Editing an antibody against a bacterial PIN domain-containing protein

The target is a bacterial PIN domain-containing protein: MPLYVLDTDHLSLLQRGNETIGTHLITVSPREIAITVVSLEEQLRGWLAVINKATTSEQRIKAYYRLKEITQGFSELNILDYNQQADKLFEQFRKEKIRIGTQDLRIACIVLAHNGVLLTRNLRDFSQVLGLQTQDWSV

The starting antibody Fv, with its heavy chain (HC) and light chain (LC) each numbered sequentially, is: VH: EVQLLESGGGLVQPGGSLRLSCAASGFIFSLYLMSWVRQAPGKGLEWVSAIFLVFDITYYADSVKGRFTISRDNSKNTLYLQMNSLRAEDTAVYYCAKVNNSRFYWGQGTLVTVSS VL: DIQMTQSPSSLSASVGDRVTITCRASQSVGNYLNWYQQKPGKAPKLLIYAASNLESGVPSRFSGSGSGTDFTLTISSLQPEDFATYYCQQLNLSSGFTFGQGTKVEIK

Folding the sequences together gives this model.
Amino acid sequence: MPLYVLDTDHLSLLQRGNETIGTHLITVSPREIAITVVSLEEQLRGWLAVINKATTSEQRIKAYYRLKEITQGFSELNILDYNQQADKLFEQFRKEKIRIGTQDLRIACIVLAHNGVLLTRNLRDFSQVLGLQTQDWSV
Amino acid sequence: EVQLLESGGGLVQPGGSLRLSCAASGFIFSLYLMSWVRQAPGKGLEWVSAIFLVFDITYYADSVKGRFTISRDNSKNTLYLQMNSLRAEDTAVYYCAKVNNSRFYWGQGTLVTVSS
Amino acid sequence: DIQMTQSPSSLSASVGDRVTITCRASQSVGNYLNWYQQKPGKAPKLLIYAASNLESGVPSRFSGSGSGTDFTLTISSLQPEDFATYYCQQLNLSSGFTFGQGTKVEIK
């Protein structure tokens, strides 16, 4: 059974109710779905920025409530670690000067280390990562 | 092994409100899609609403949008359907279903009757 | 919105007959299609999922075929317990989980 790993963009689309991704999700077991700790980091960074920009009492109360909601949602997901094997792969690929962003490369290496299939809309960029299986569930 | 038990059905007047519950057991109540499906007496099956339990992502049939609200309480392993502004055409047996691997697993249903 | 049209709406058959029920979608649903059996007073029972996969515990006389817009449920040799109403259902979330109107299979 393959492990399907949402990239940050697919996760964001799902959170907004993307119906195509939702349709694919109902065709597999929840045990087959994961995200990476890097995608968790990216979403938390975004919410910390929202909190920092809040200037009224109403905005602050709302921003902290949404932070609580998001963390409860993440606790229900399988979150893949950045383990030793992912770090080794990252160092190897970085030497090859692959033209993708650093965080995207970390995601790819986590997925490889867990023998997963990366779900992404950026199939072209990730095709540079040898051995990485990818699919686009937005279509 | 999966068990879904609906409750909260009954007789209600047009314009009234009713909350249905679906108690779930035999699975982890988190990443699943849950759904409500109804069947009017002598009629076919009609999808009503669905929710992904992670992030509470909700979907509604046009016939109920704005009147019905699907929700859940993970601490009680319970799915809810809040039905407001009820009409005679909402009269049906309401089924709760769990959805995964393209499969629906159904509860036994609870009858809602909307009548003067 | 995807409309599901079943044919026929009812049929009469004898034990041992081969029964075929068709389902047409108004636009492609790929293989995201289920078949159900429902007896009076009971919840629907899943027979076939993803167009052609037999659900565990369902007799092998039931089979499903098709993809895209045209789907078929076949009962190879009708048994007394198979007299029921049958529904197809598409699982494209963008259109909800719409059902066909049902096919009632009655004893001749």

All structures and binding outcomes here are computational predictions, and none has been measured.

1. The first variant combines LC Y32S and LC L93K, and is predicted to be severely damaging. In the starting design, LC Y32 rests against target T23 and T27, while LC L93 lies over target G22 and hydrogen-bonds to T23 through its backbone. Shrinking the ring and replacing leucine with a charged side chain could both disturb the fit to this helix, but the variant has no reliable modelled pose to show how. The starting design remains the template.

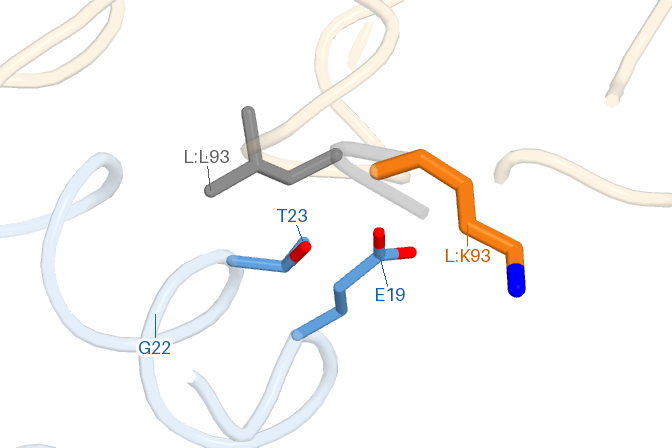
LC L93K near target E19, G22 and T23, with the old side chain in gray, the new one in orange and target residues in blue. These views use one predicted model apiece and draw its polar contacts as dashes; some don't hold up in repeat predictions, and the text doesn't count them.

2. With HC V54L and LC Y32I, predicted affinity increases. The longer leucine keeps valine's contacts with target G73 and L77 and also reaches E76. LC I32 holds on to target T27 but lets go of T23, and HC N101 loses a hydrogen bond to the target's S29 backbone. Leucine may fill its space better, though neither edit is tested alone. Both enter the template.

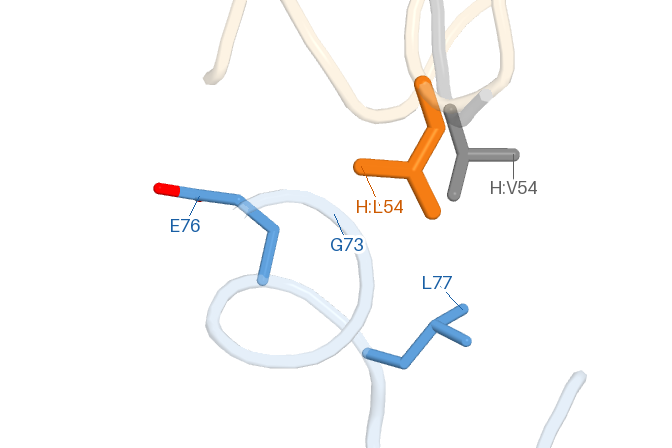
HC V54L beside target G73, E76 and L77.

3. HC I28Q together with HC S30Y is predicted to be deleterious. Both original residues only graze the target. The new glutamine hydrogen-bonds to target R31, the tyrosine leans on target E76, and HC R72 gains a salt bridge to target E69. These added contacts do not explain the decline, and the template stays as it is.

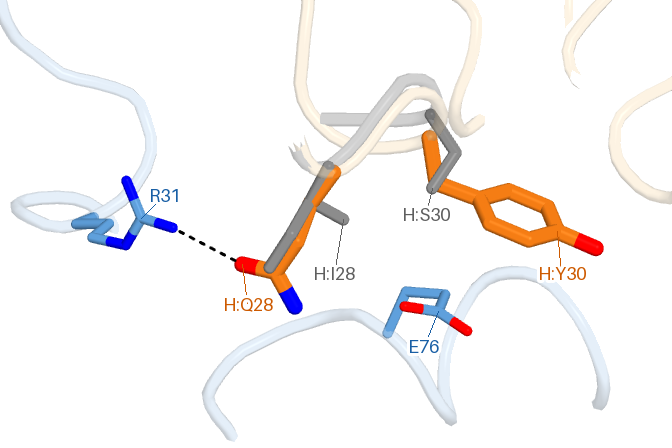
HC I28Q and HC S30Y with target R31 and E76.

4. The pair HC F52T and LC L93H is predicted to destabilize the complex sharply. In the template, HC F52 spreads over target G22, L25 and I26, and LC L93 also meets G22. Glycine leaves a helix surface exposed for large nonpolar side chains to cover, so smaller or more polar replacements plausibly fit poorly. The variant's placement is too uncertain to check this, and both edits are dropped.

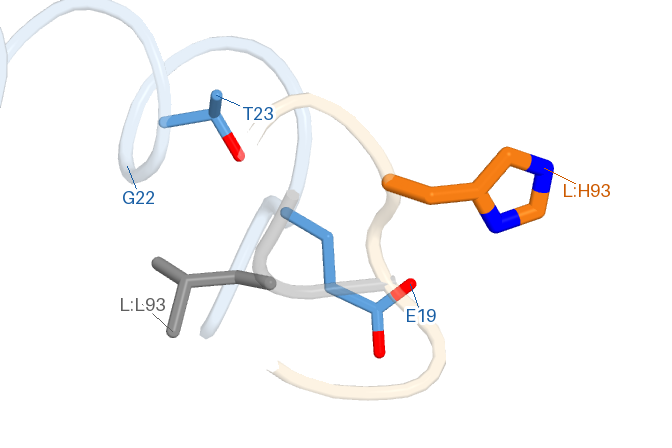
LC L93H, laid onto the earlier design's pose, near target E19, G22 and T23.

5. Predicted affinity decreases steeply with HC L31V and LC N92K. HC L31 touches target P30 and E76, whereas the shorter valine keeps only P30. LC position 92 just brushes target T23 as either residue, and LC I32 loses its contact with T27. The reduced reach of valine may matter, but the new lysine could share the blame. Neither edit is kept.

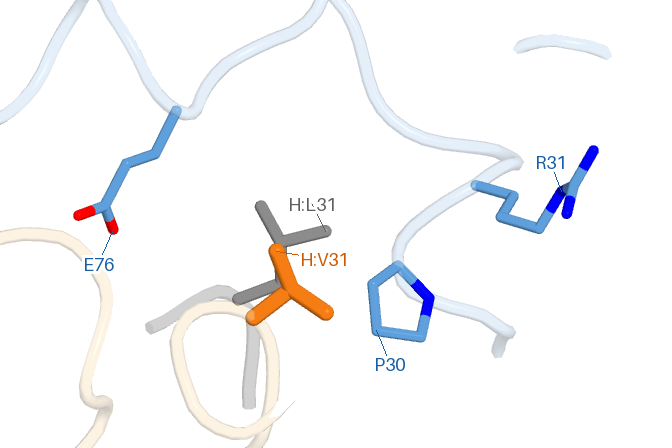
HC L31V alongside target P30, R31 and E76.

6. HC I28Y and HC F52Q are predicted to be highly deleterious together. The tyrosine turns a glancing contact into packing and a hydrogen bond with target E76. The glutamine, however, gives up phenylalanine's hold on target G22 and I26 and scarcely meets L25. As in variant 4, the ring's removal accompanies a large decline, suggesting that this nonpolar patch needs covering. The template is unchanged.

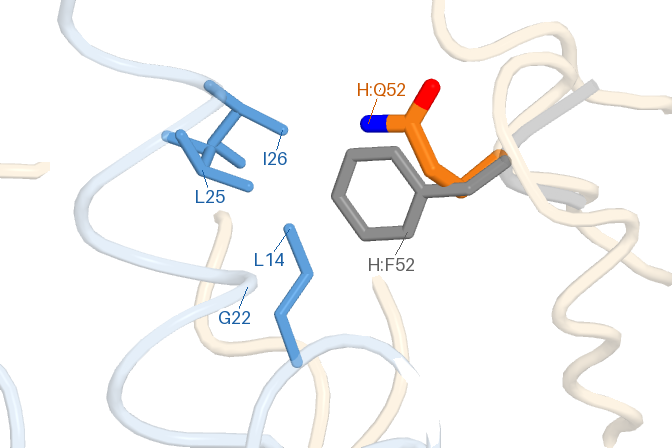
HC F52Q facing target L14, G22, L25 and I26.

7. On its own, HC Y32F is predicted to be very damaging. The edit removes only a hydroxyl group. Either ring sits against target P30, and HC N101 even regains its hydrogen bond to the target's S29 backbone. The contacts offer no explanation for so large an effect, and tyrosine stays in the template.

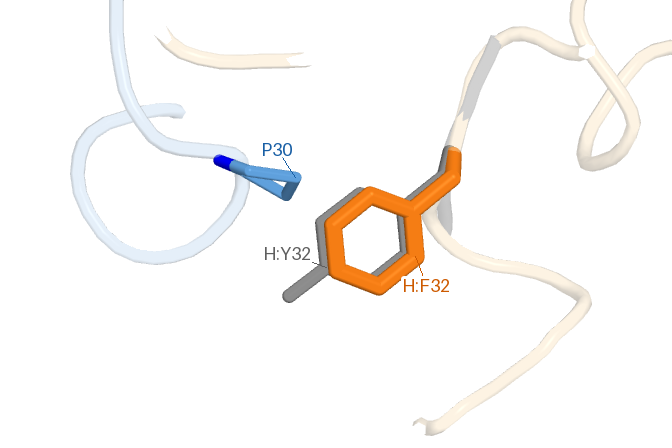
HC Y32F next to target P30.

8. HC F55Y lowers predicted affinity. Phenylalanine nestles among target L11, Q15 and F74, while tyrosine keeps only Q15. A hydroxyl is costly to bury without a hydrogen-bonding partner, which may be why the new ring fails to settle against the leucine and phenylalanine of the target. The edit is discarded.

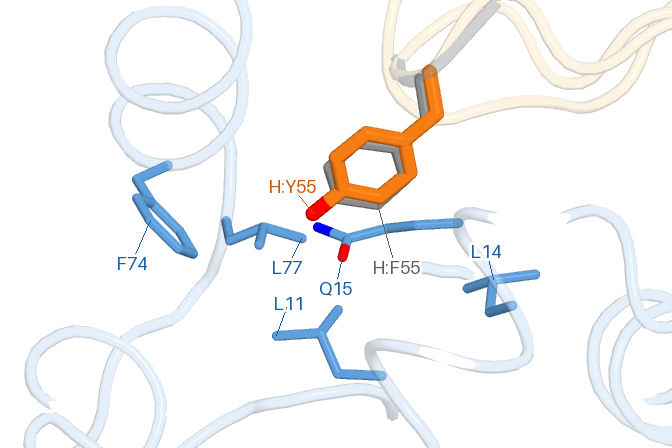
HC F55Y among target L11, L14, Q15, F74 and L77.

9. HC Y32D is predicted to be beneficial. Aspartate hardly touches target P30, where tyrosine was packed, but HC F29 now meets target P30 and R31, and HC S30 settles against E76. Some contacts disappear, including HC F55 with target L11 and HC N101 with V28. The gain may be indirect, with the HC loop around position 32 seating differently once the ring is gone. This variant becomes the template.

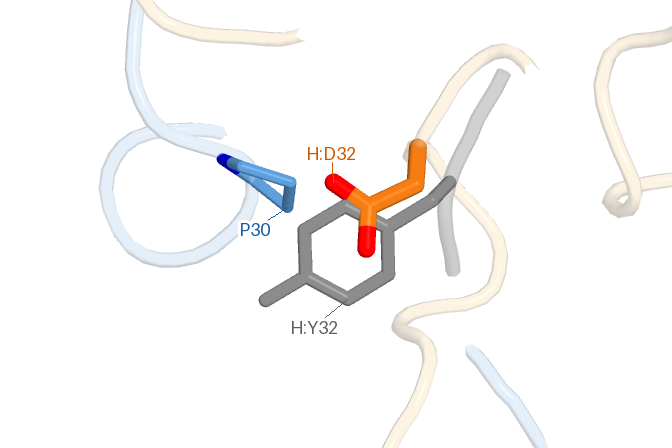
HC Y32D close to target P30.

10. Combining HC N101D with LC F97A is predicted to destabilize the complex. Aspartate preserves the backbone hydrogen bonds to target I26 and V28, but loses the template's hydrogen bond to the S29 backbone, perhaps because it lacks asparagine's donor group. Alanine is too short to replace LC F97 against target I26. Either loss could account for the result, and both edits are set aside.

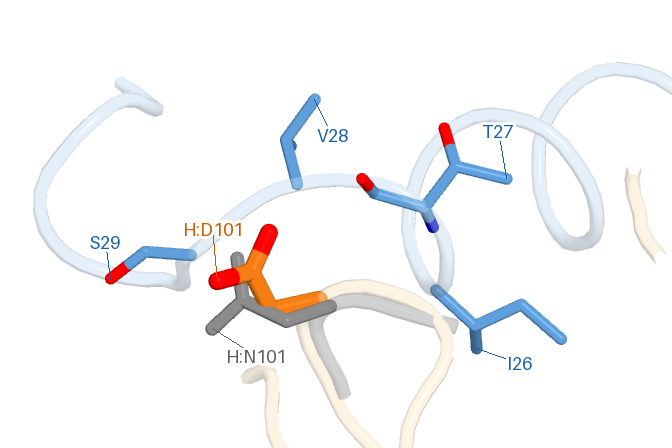
HC N101D along target I26, T27, V28 and S29.

11. HC L31V, this time with LC S94K, is predicted to be deleterious. In the current template, HC L31 reaches target P30, I33 and L77. Valine keeps P30 and touches E76 but misses the other hydrophobic partners, and HC F29 pulls away from target P30 and R31. Lysine lies against target E19 as serine does, with no salt bridge despite their opposite charges. Leucine's reach again looks useful, although the edit is not isolated. The template stands.

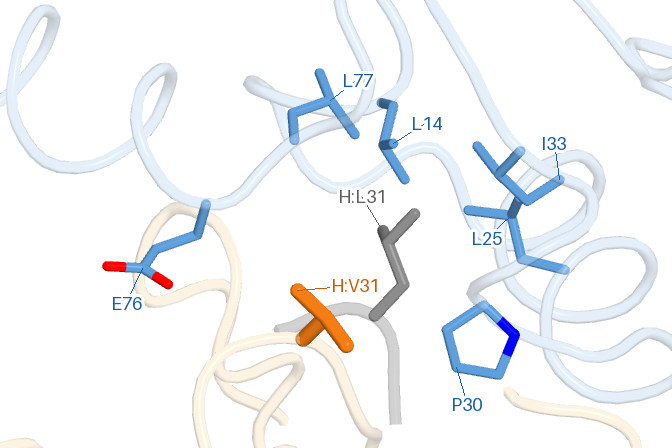
HC L31V with target L14, L25, P30, I33, E76 and L77.

12. With HC D32T, predicted affinity decreases. Both side chains only skim target P30, and HC N101 gains packing against target V28, so the contacts leave the decline unexplained. Since aspartate outperforms tyrosine, phenylalanine and threonine here, small size alone is probably not enough, and its charge or its influence on loop shape may count. Aspartate is retained.

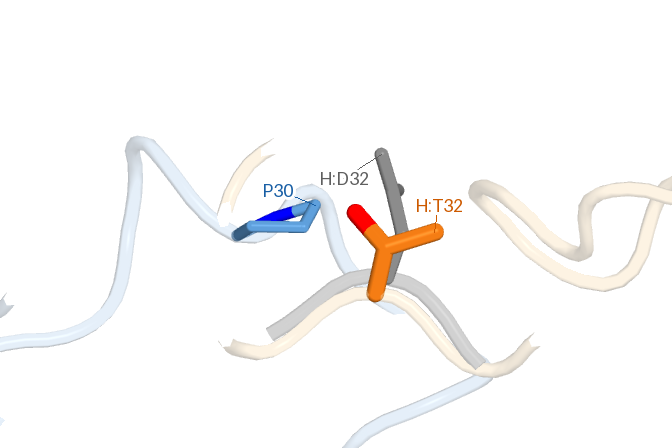
HC D32T beside target P30.

13. HC F55Q plus HC I57V is predicted to be severely destabilizing. The template's HC F55 contacts target Q15, G73 and F74, and glutamine keeps only Q15. At HC position 57, the smaller valine stays on target Q15 but trades L14 for G17. HC D56 also ends up near the like-charged target E69, and HC L31 leaves P30. Lost hydrophobic packing and charge repulsion may both contribute. Neither edit carries forward.

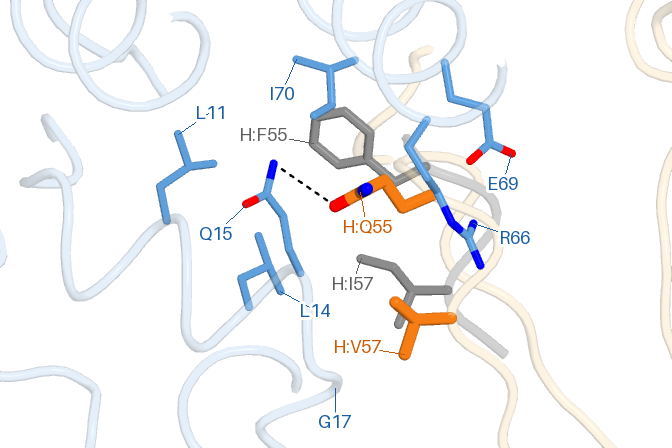
HC F55Q and HC I57V near target L11, L14, Q15, G17, E69 and I70.

14. HC F55L causes a large drop in predicted affinity. Leucine touches target L14 in place of Q15, G73 and F74, and more distant contacts fade too, including HC L31 with target P30 and HC Y59 with G17. Hydrophobicity alone seems insufficient. Given the tyrosine and glutamine variants, this site appears to prefer a flat, fully nonpolar ring, and the template keeps phenylalanine.

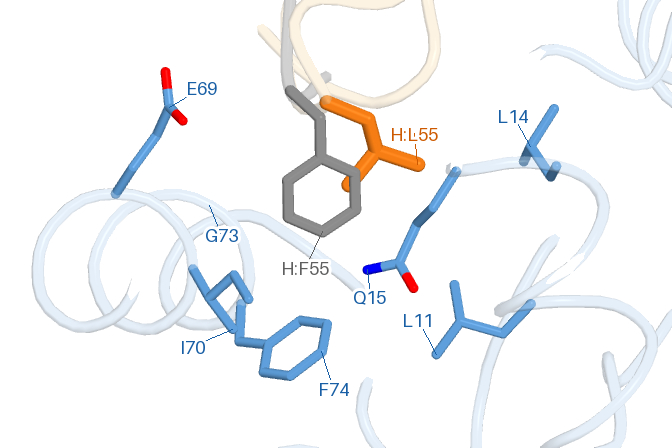
HC F55L among target L11, L14, Q15, G73 and F74.

15. HC F29D with HC F104W is predicted to be advantageous. Aspartate keeps phenylalanine's contact with target P30 but not with R31, so a salt bridge to that arginine is not the explanation. HC position 104 has no lasting target contact as either residue. Elsewhere, HC S30 gains a hydrogen bond to target E76 and HC N101 packs against V28, while HC I57 loses Q15. The benefit may come from how the loops sit, though it cannot be assigned to either edit. Both join the template.

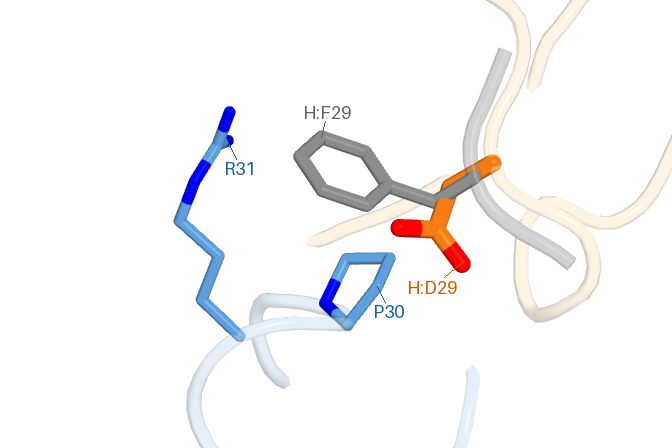
HC F29D by target P30 and R31.

Variant 15 is the best design overall, with a confidently modelled interface and predicted binding far better than at the start. It carries HC F29D, HC Y32D, HC V54L, HC F104W and LC Y32I.

Its sequence is: VH: EVQLLESGGGLVQPGGSLRLSCAASGFIDSLDLMSWVRQAPGKGLEWVSAIFLLFDITYYADSVKGRFTISRDNSKNTLYLQMNSLRAEDTAVYYCAKVNNSRWYWGQGTLVTVSS VL: DIQMTQSPSSLSASVGDRVTITCRASQSVGNILNWYQQKPGKAPKLLIYAASNLESGVPSRFSGSGSGTDFTLTISSLQPEDFATYYCQQLNLSSGFTFGQGTKVEIK

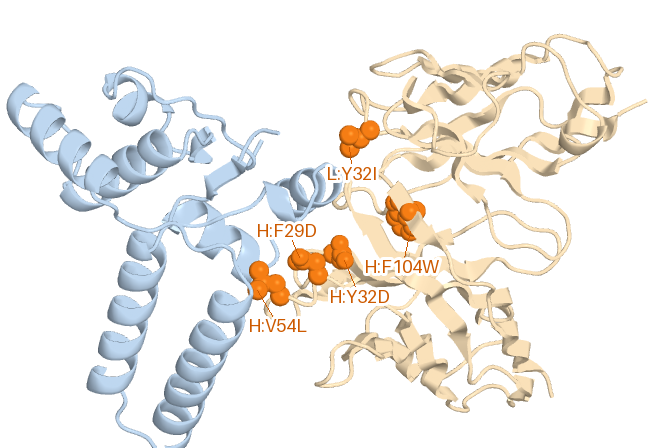
The whole final complex, with the target in pale blue, the binder in pale orange and side chains that differ from the start as orange spheres.

For this target, the predictions favor a nonpolar cover over the helix bearing G22, L25 and I26. HC F52 spans that patch, HC L33, HC V99, LC L91 and LC F97 gather around I26, and LC L93 lies along target E19, G22 and T23. HC N101 and HC S102 hold the end of the helix through backbone hydrogen bonds. Variants that put polar residues at HC 52 or LC 93, or trim LC F97, all fare worse, though always alongside another edit.

The clearest side-chain preference is phenylalanine at HC 55, against target Q15 and G73, where even tyrosine and leucine lower predicted affinity. With less direct evidence, the models favor leucine over valine at HC 54, beside target G73 and L77, and at HC 31, beside target P30 and I33.

Near target P30 and E76, the predictions lean toward small polar side chains: aspartate at HC 32, aspartate at HC 29 as part of a paired edit, and HC S30 hydrogen-bonding to E76, which also forms a salt bridge with framework residue HC K76. They argue against phenylalanine or threonine at HC 32, and against giving up nonpolar packing at the center of the site for new hydrogen bonds at its edge.